The target is a DUF1508 domain-containing protein from Conexibacter.

Target sequence: MEEELPTFSYVIEPLPPSQLGRRWRWQLYRGERLLAAGWHYGQRQALGALRTATSRALHELAGIVALRPERATTEGRFAAGLTVQLTCGELRCILAPRLEPTAAAARSA

Starting minibinder: GSANTSTVEIRTPEGVFTASVPPNISRADAREIYEEFRRFAPNASPRQVERLRRFFEEQMRRQ

Here is the predicted structure of the unmutated complex.
């Protein structure tokens, strides 16, 4: 239990449907710092982008260039609302849902 | 979700913004994505804003 994995938190939520289907947005944080965000059709695409963004942030934290961040995997099923362990190569982190989904609570500046 | 989506990734001082769009995206949806980008990255440079704008123009032209 000695290795404390870095922890990232996320928001992922649906938007009102459009003619082309339901749209999804997500945000990735470390602490109160917003690191990435996205907007996609389809929940699977949004979860995939979130996973990739987390892997990039994990590599940056480790001081390593992420060569194939989209190859990150999770232990178990990754779905909205779940806490998962994400692995990419030798790097691992925890990715957990954020209970307060708005960046406004963090106030930039 | 649509098949044949295209993705844009924009790195800003605030972080990385990503969006995926289908080939028949409406101007209303494009405006919505642009507004989300501006909320995410209010300090994005003109070059970063232009990259998103050109991405939408390219996708609409391909339709």
């Amino acid at each position: 239990m000695e290795e404390e994995l870095p922890t990232f938190s996320y928001v992922i939520e649906p938007l009102p449907p459009s003619q082309l289907g339901r749209r999804w947005r997500w945000q990735l944080y470390r602490g109160e710092r917003l690191l990435a965000a996205g907007w996609h059709y389809g929940q699977r695409q949004a979860l995939g982008a979130l996973r990739t963004a987390t892997s990039r942030a994990l590599h940056e934290l480790a001081g390593i260039v992420a060569l194939r961040p989209e190859r990150a995997t999770t232990e178990g099923r990754f779905a909205a609302g779940l806490t998962v362990q994400l692995t990419c190569g030798e790097l691992r982190c925890i990715l957990a849902p954020r209970l307060e989904p708005t960046a406004a609570a963090a106030r930039s500046a | 979700g649509s098949a044949n989506t295209s993705t844009v990734e924009i790195r800003t001082p605030e972080g990385v913004f990503t969006a995926s769009v289908p080939p028949n995206i409406s101007r209303a949806d494009a405006r919505e994505i642009y507004e989300e980008f501006r909320r995410f990255a209010p300090n994005a440079s003109p070059r970063q804003v232009e990259r998103l704008r050109r991405f939408f123009e390219e996708q609409m032209r391909r339709q």

Every structure and binding outcome described here was computed, not measured.

Round 1 combined V16L, N24D, E32K and F40V, which were predicted to leave a far poorer binder than the starting design. No reliable bound arrangement emerged. Binder E32 had formed a salt bridge with target R23, which lysine would be expected to repel, and binder F40 had covered target L34, A36 and A37, a patch valine might not reach. Neither explanation was isolated, and the starting design was retained.

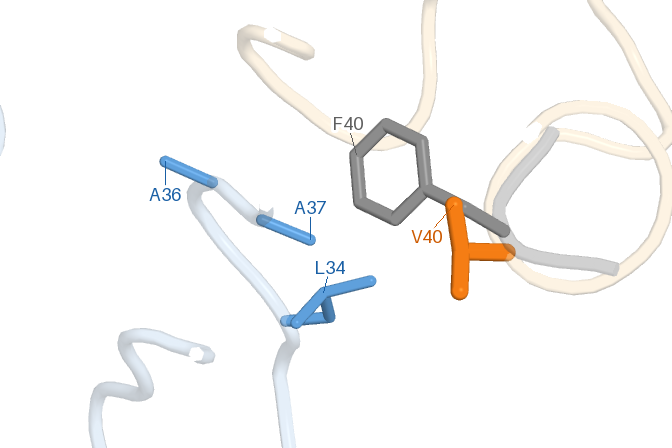
F40V is shown beside target L34, A36 and A37, with the old side chain gray, the new one orange and target residues blue. In every panel, a dashed line is a polar contact in that particular model; only those that persist from model to model count as bonds in the text.

In round 2, the predicted effect of F17Y and E32G on binding was strongly unfavorable, and the binder's placement was again uncertain. F17, in the binder's second strand, had rested against target A37, where an added hydroxyl might be hard to accommodate. Glycine at 32 could make no salt bridge and tends to destabilize helices. Both mutations were discarded.

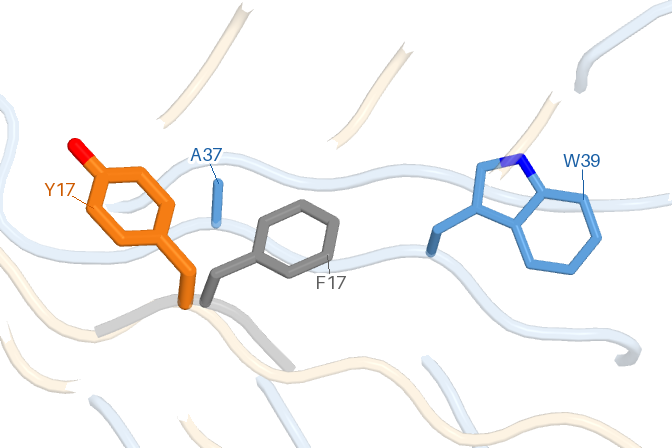
F17Y is shown near target A37 and W39, with the variant laid onto the earlier pose.

According to the model, round 3's T18L, S20Q, P22E and F40V likely diminished binding greatly, and they were dropped. No dependable complex was obtained. Binder T18 and S20 had paired through backbone hydrogen bonds with the target strand bearing A37 and W39, while binder P22 lay against target Y41. Longer side chains may have crowded this pairing, although the blame could not be apportioned.

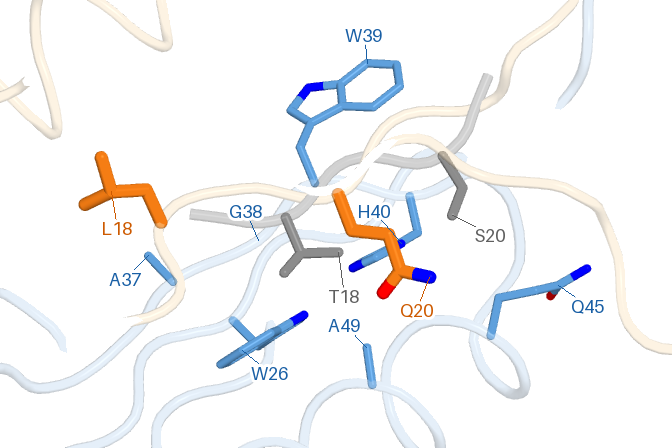
S20Q and T18L are overlaid on the earlier pose near target A37, W39 and H40.

Round 4's T18L and N24F were predicted to make a looser binder and were not kept. The binder shifted: L18 retained the backbone bond to target A37 but lost W39 and H40, and binder V16 lost its pairing with target L35 and A37. The new loop residue F24 only grazed target L20 and Y41, apparently poor compensation for the disturbed strand.

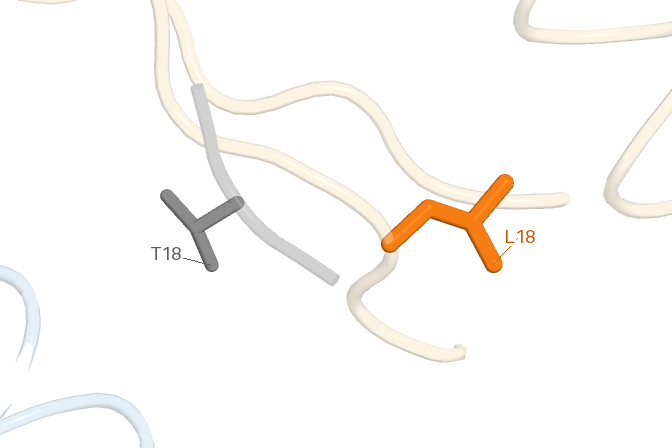
T18L is shown with the old binder laid onto the new pose and no target residue close enough to draw.

Round 5 tried T18V and F40H, which left a poorer binder in the prediction and were set aside. Binder V18 preserved the backbone pairing but lost contact with target H40. Histidine at binder position 40 reached target L34 but no longer A36 or A37, suggesting that the smaller, more polar ring covered this nonpolar patch less well.

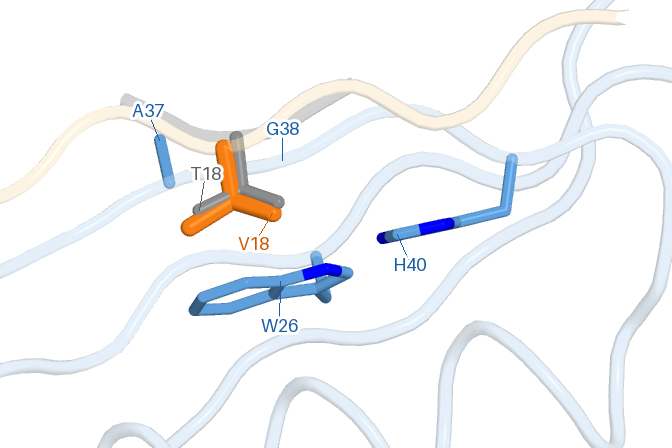
T18V is shown with target W26, A37, G38 and H40.

For A19P and E32D in round 6, the computed effect was unfavorable, so the starting design stood. Binder D32 kept the salt bridge to target R23 and added contact with W39. Binder T18, however, lost its backbone bond to target W39. Proline lacks an amide hydrogen and constrains the backbone, so its arrival next door plausibly distorted the strand.

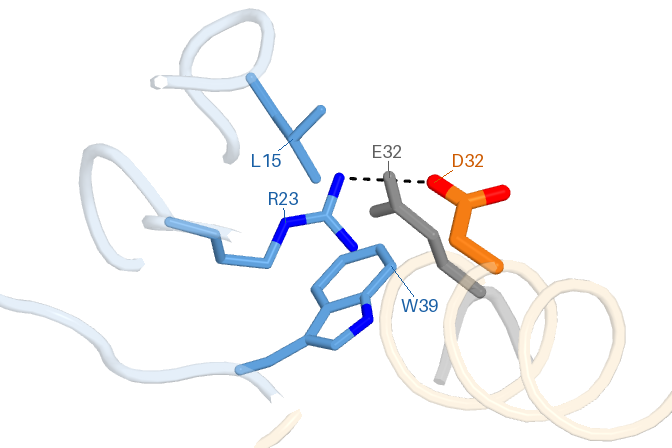
E32D is shown with target L15, R23 and W39.

Round 7 introduced E14K and A41F, which the model suggested would enhance binding. Binder A41, in a loop after the first helix, had made no lasting contact, whereas phenylalanine reached target L34, A36 and A37. Position 14 only skimmed target L34 and L35 with either charge, so added nonpolar burial was the likelier explanation. Both mutations entered the best design so far.

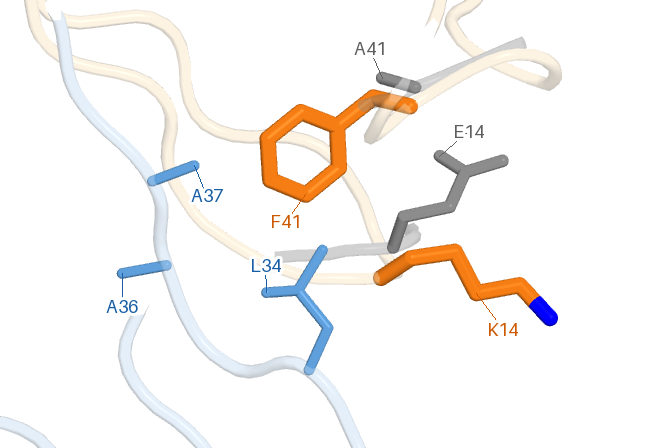
A41F and E14K are shown with target L34, A36 and A37.

In round 8, F17L, T18A, S20A and P22A were predicted to make a far looser binder than the best design so far and were rejected. The model could not place the variant reliably. All these mutations trimmed groups that had met target A37, G38, H40 or Y41, suggesting that the strand needed side-chain support as well as backbone pairing.

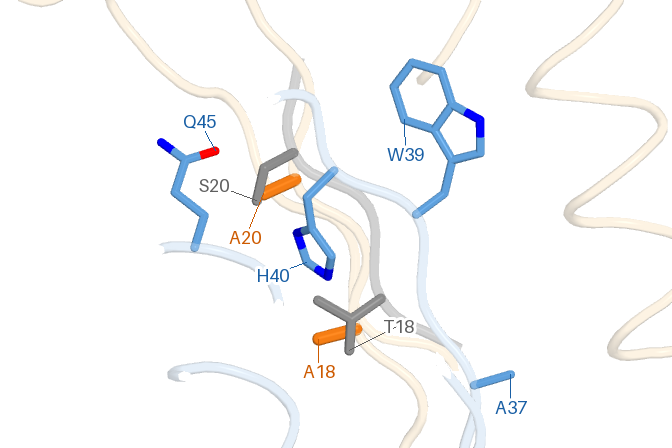
S20A and T18A are overlaid on the earlier pose near target A37, W39 and H40.

Round 9's E32P and F40W were expected to leave a much poorer binder and went no further. Proline, which disrupts helices, removed the bonds from binder position 32 to target R23 and W39, and binder D29 also lost its salt bridge to R23. Despite its size, binder W40 touched target Q27 and L34 but gave up A37.

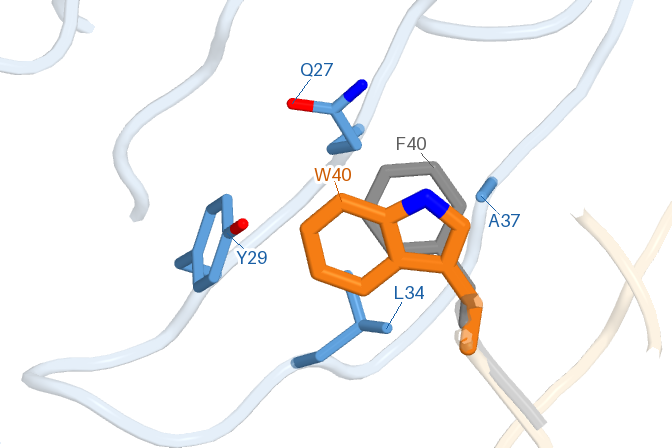
F40W is shown with target Q27, Y29, L34 and A37.

In round 10, the modelled effect of E9N, G15N, E32P and R39V was strongly unfavorable, with no trustworthy docking, and none was adopted. The set removed the acids that had paired binder E9 with target R56 and binder E32 with target R23. Any relief from moving binder R39's positive charge away from target R25 was apparently outweighed.

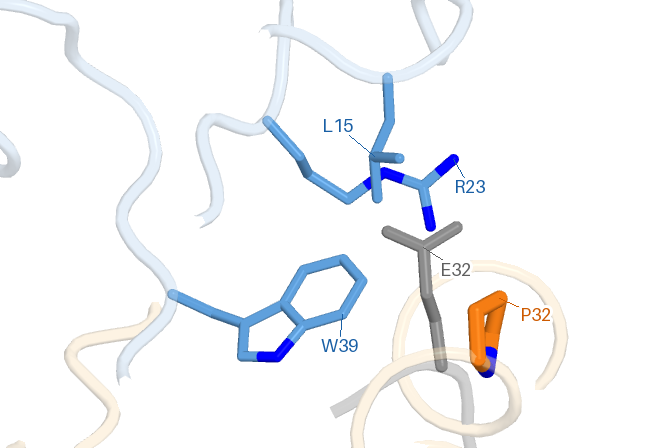
E32P is shown with target L15, R23 and W39.

By the model's account, round 11's R11F, T18V, A19V and S26P likely enhanced binding, and all were carried forward. Binder F11 lay against target R56, whose flat, charged end suits an aromatic ring better than another arginine. Binder V18 kept the strand pairing and target H40 contact while adding W26, although V19 only brushed target W39 and H40. Binder P26 settled against target L20, and binder V21 and I25 gained target Y41. T18V had also appeared in round 5's unfavorable pair, so its own contribution remained unresolved.

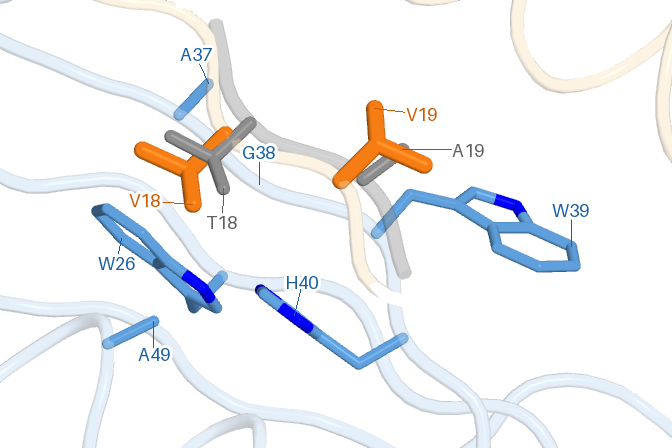
T18V and A19V are shown with target W26, A37, W39 and H40.

Round 12's V18T, V19P, I33T and F41G gave what was predicted to be a looser binder and were discarded. The binder slid, with position 18 pairing with target L35 and A37 instead of A37 and W39. Binder T33 traded nonpolar contact with target W39 for a hydrogen bond, G41 abandoned target L34 and A36, and binder F11 left target R56. As in round 6, proline at 19 accompanied disturbed strand pairing.

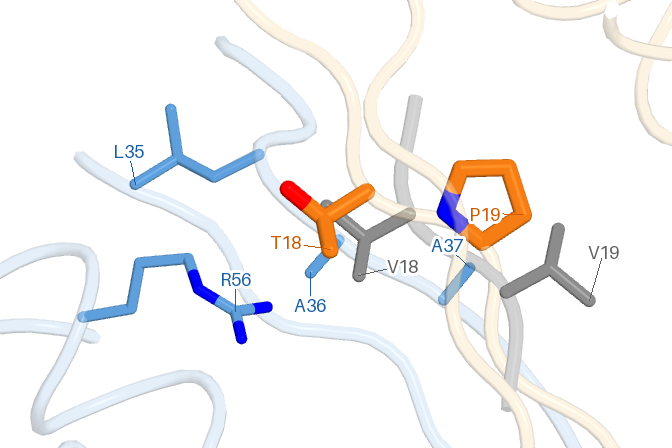
V18T and V19P are shown near target L35, A36, A37 and R56, with the old binder laid onto the new pose.

In round 13, F40H and F41D were predicted to leave a poorer binder than the best design so far, which was retained. The histidine touched target A36 and A37 but lost Q27 and L34, and the aspartate found no stable partner. This supported the inference that the patch preferred large hydrophobic groups.

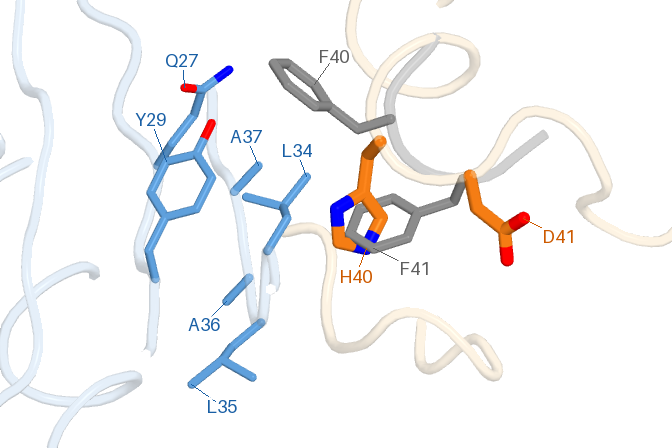
F40H and F41D are shown with target Q27, L34, A36 and A37.

For round 14's G1S and T5L, the predicted effect was favorable, and both joined the best design so far. In the binder's N-terminal loop, T5 had merely approached target Q45, whereas the longer, nonpolar leucine nestled against both Y41 and Q45. Binder F17 also gained target G38, and binder F41 regained target A37. Position 1 stayed unengaged, making leucine the more plausible contributor.

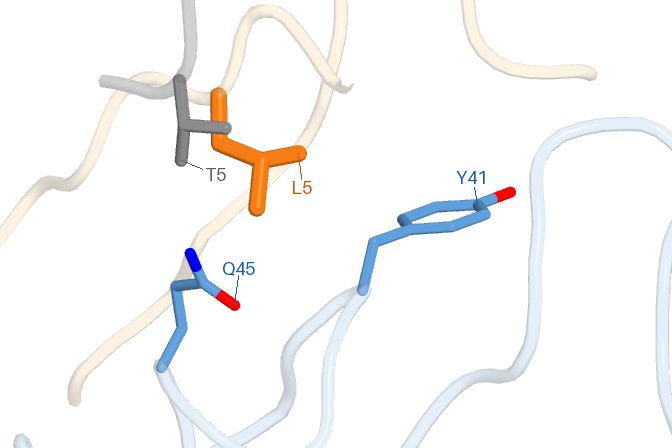
T5L is shown with target Y41 and Q45.

Round 15's N24G and I25V likely had little effect on binding, according to the model, and were not adopted. Binder position 24 remained peripheral to target L20. The shorter V25 only grazed target Y41, and binder V21 lost target W39, so these contacts appeared to tolerate some erosion.

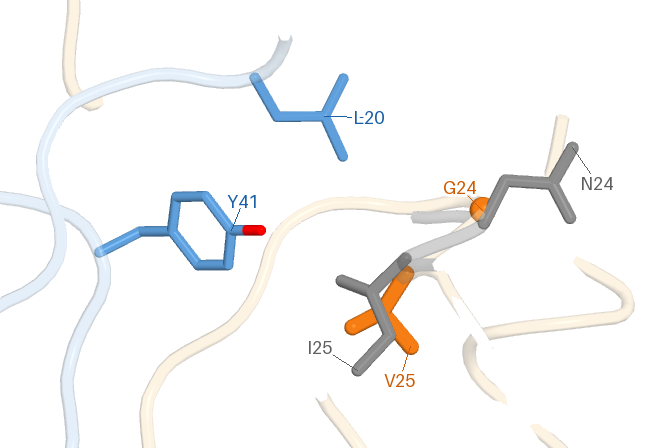
I25V and N24G are shown with target L20 and Y41.

In round 16, L5Q, V18M, S20W and F40N were predicted to make a far looser binder and were rejected. Binder M18 and W20 reached the target helix around A49, but position 20 lost its backbone pairing with target W39 and Y41. Binder Q5 also lost target Y41, while N40 kept the old contacts and hydrogen-bonded to target Q27. The new contacts apparently did not repay the lost pairing and reduced hydrophobic cover.

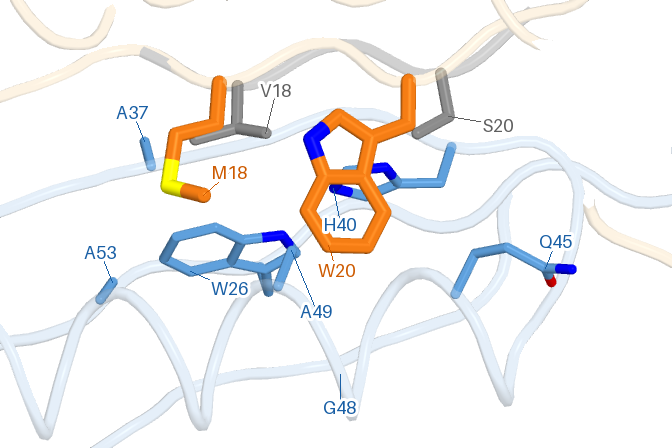
V18M and S20W are shown with target W26, H40, G48 and A49.

Round 17 brought F17M and I25E, which were computed to leave a far poorer binder and were dropped. Binder M17 kept target A37 but lost G38, whose lack of a side chain may suit a flat ring. Binder E25 put a charge near target Y41 while scarcely reaching it. These modest contact changes did not fully explain so large a decline.

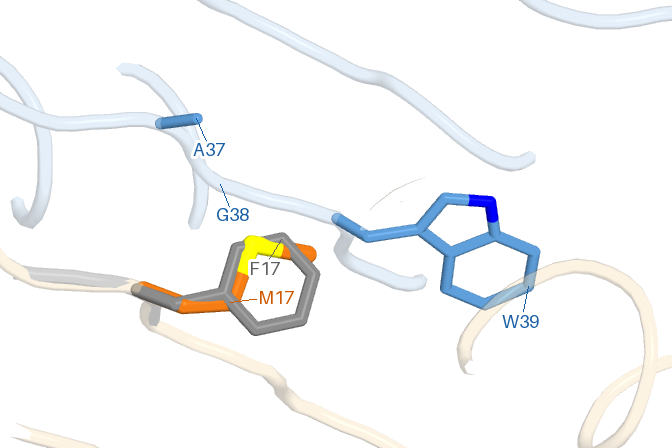
F17M is shown with target A37, G38 and W39.

In round 18, S2L and K14D were predicted to have essentially no effect and were not kept. Binder L2 added contact with target Y41 without evident benefit. Position 14 remained at the fringe of target L34 and L35, consistent with its charge mattering little.

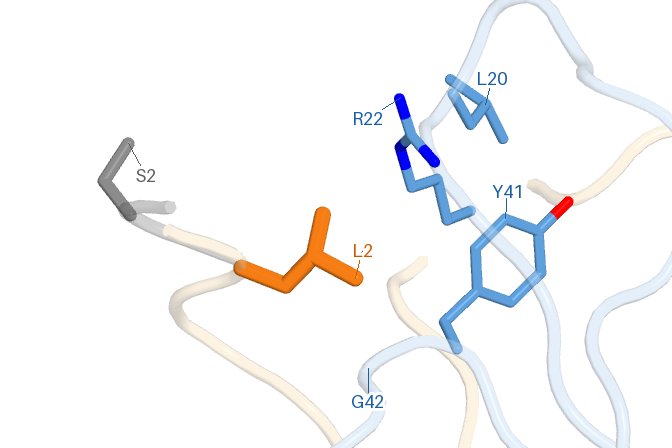
S2L is shown near target L20, R22, Y41 and G42, with the old binder laid onto the new pose.

The best design overall came from round 14 and carried G1S, T5L, R11F, E14K, T18V, A19V, S26P and A41F. It was predicted to bind far better than the start, with a confidently modelled interface.

Final sequence: SSANLSTVEIFTPKGVFVVSVPPNIPRADAREIYEEFRRFFPNASPRQVERLRRFFEEQMRRQ

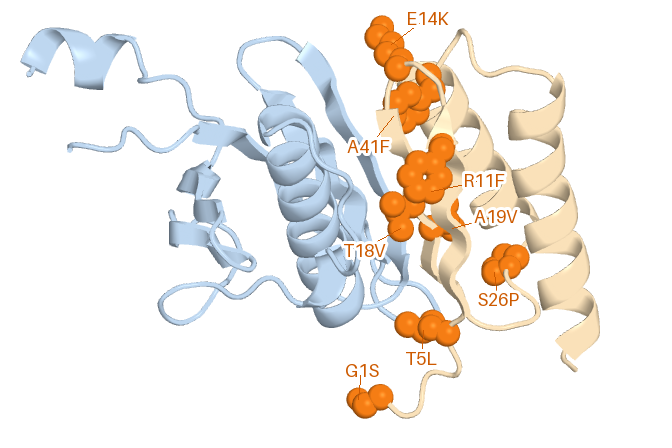
The final complex is shown with the target pale blue, the binder pale orange and side chains that differ from the start as orange spheres.

The predictions favored a binder whose V16, V18 and S20 paired backbone to backbone with the target strand from L35 to Y41, with compact side chains at 18 and 20 and phenylalanine at 17. Around that strand they favored hydrophobic cover: binder F40 and F41 over target L34, A36 and A37, binder I33 against target W39, and binder L5, V21, P22 and I25 around target Y41. Binder acids at 9, 29, 32 and 36 complemented target R56, R23 and R25, with binder F11 also lying against R56.

Although mutations were always tested in groups, the predictions argued against proline at binder positions 19 and 32, bulky residues at 18 and 20, removal of the acid at 32, and replacement of the phenylalanines at 17, 40 and 41.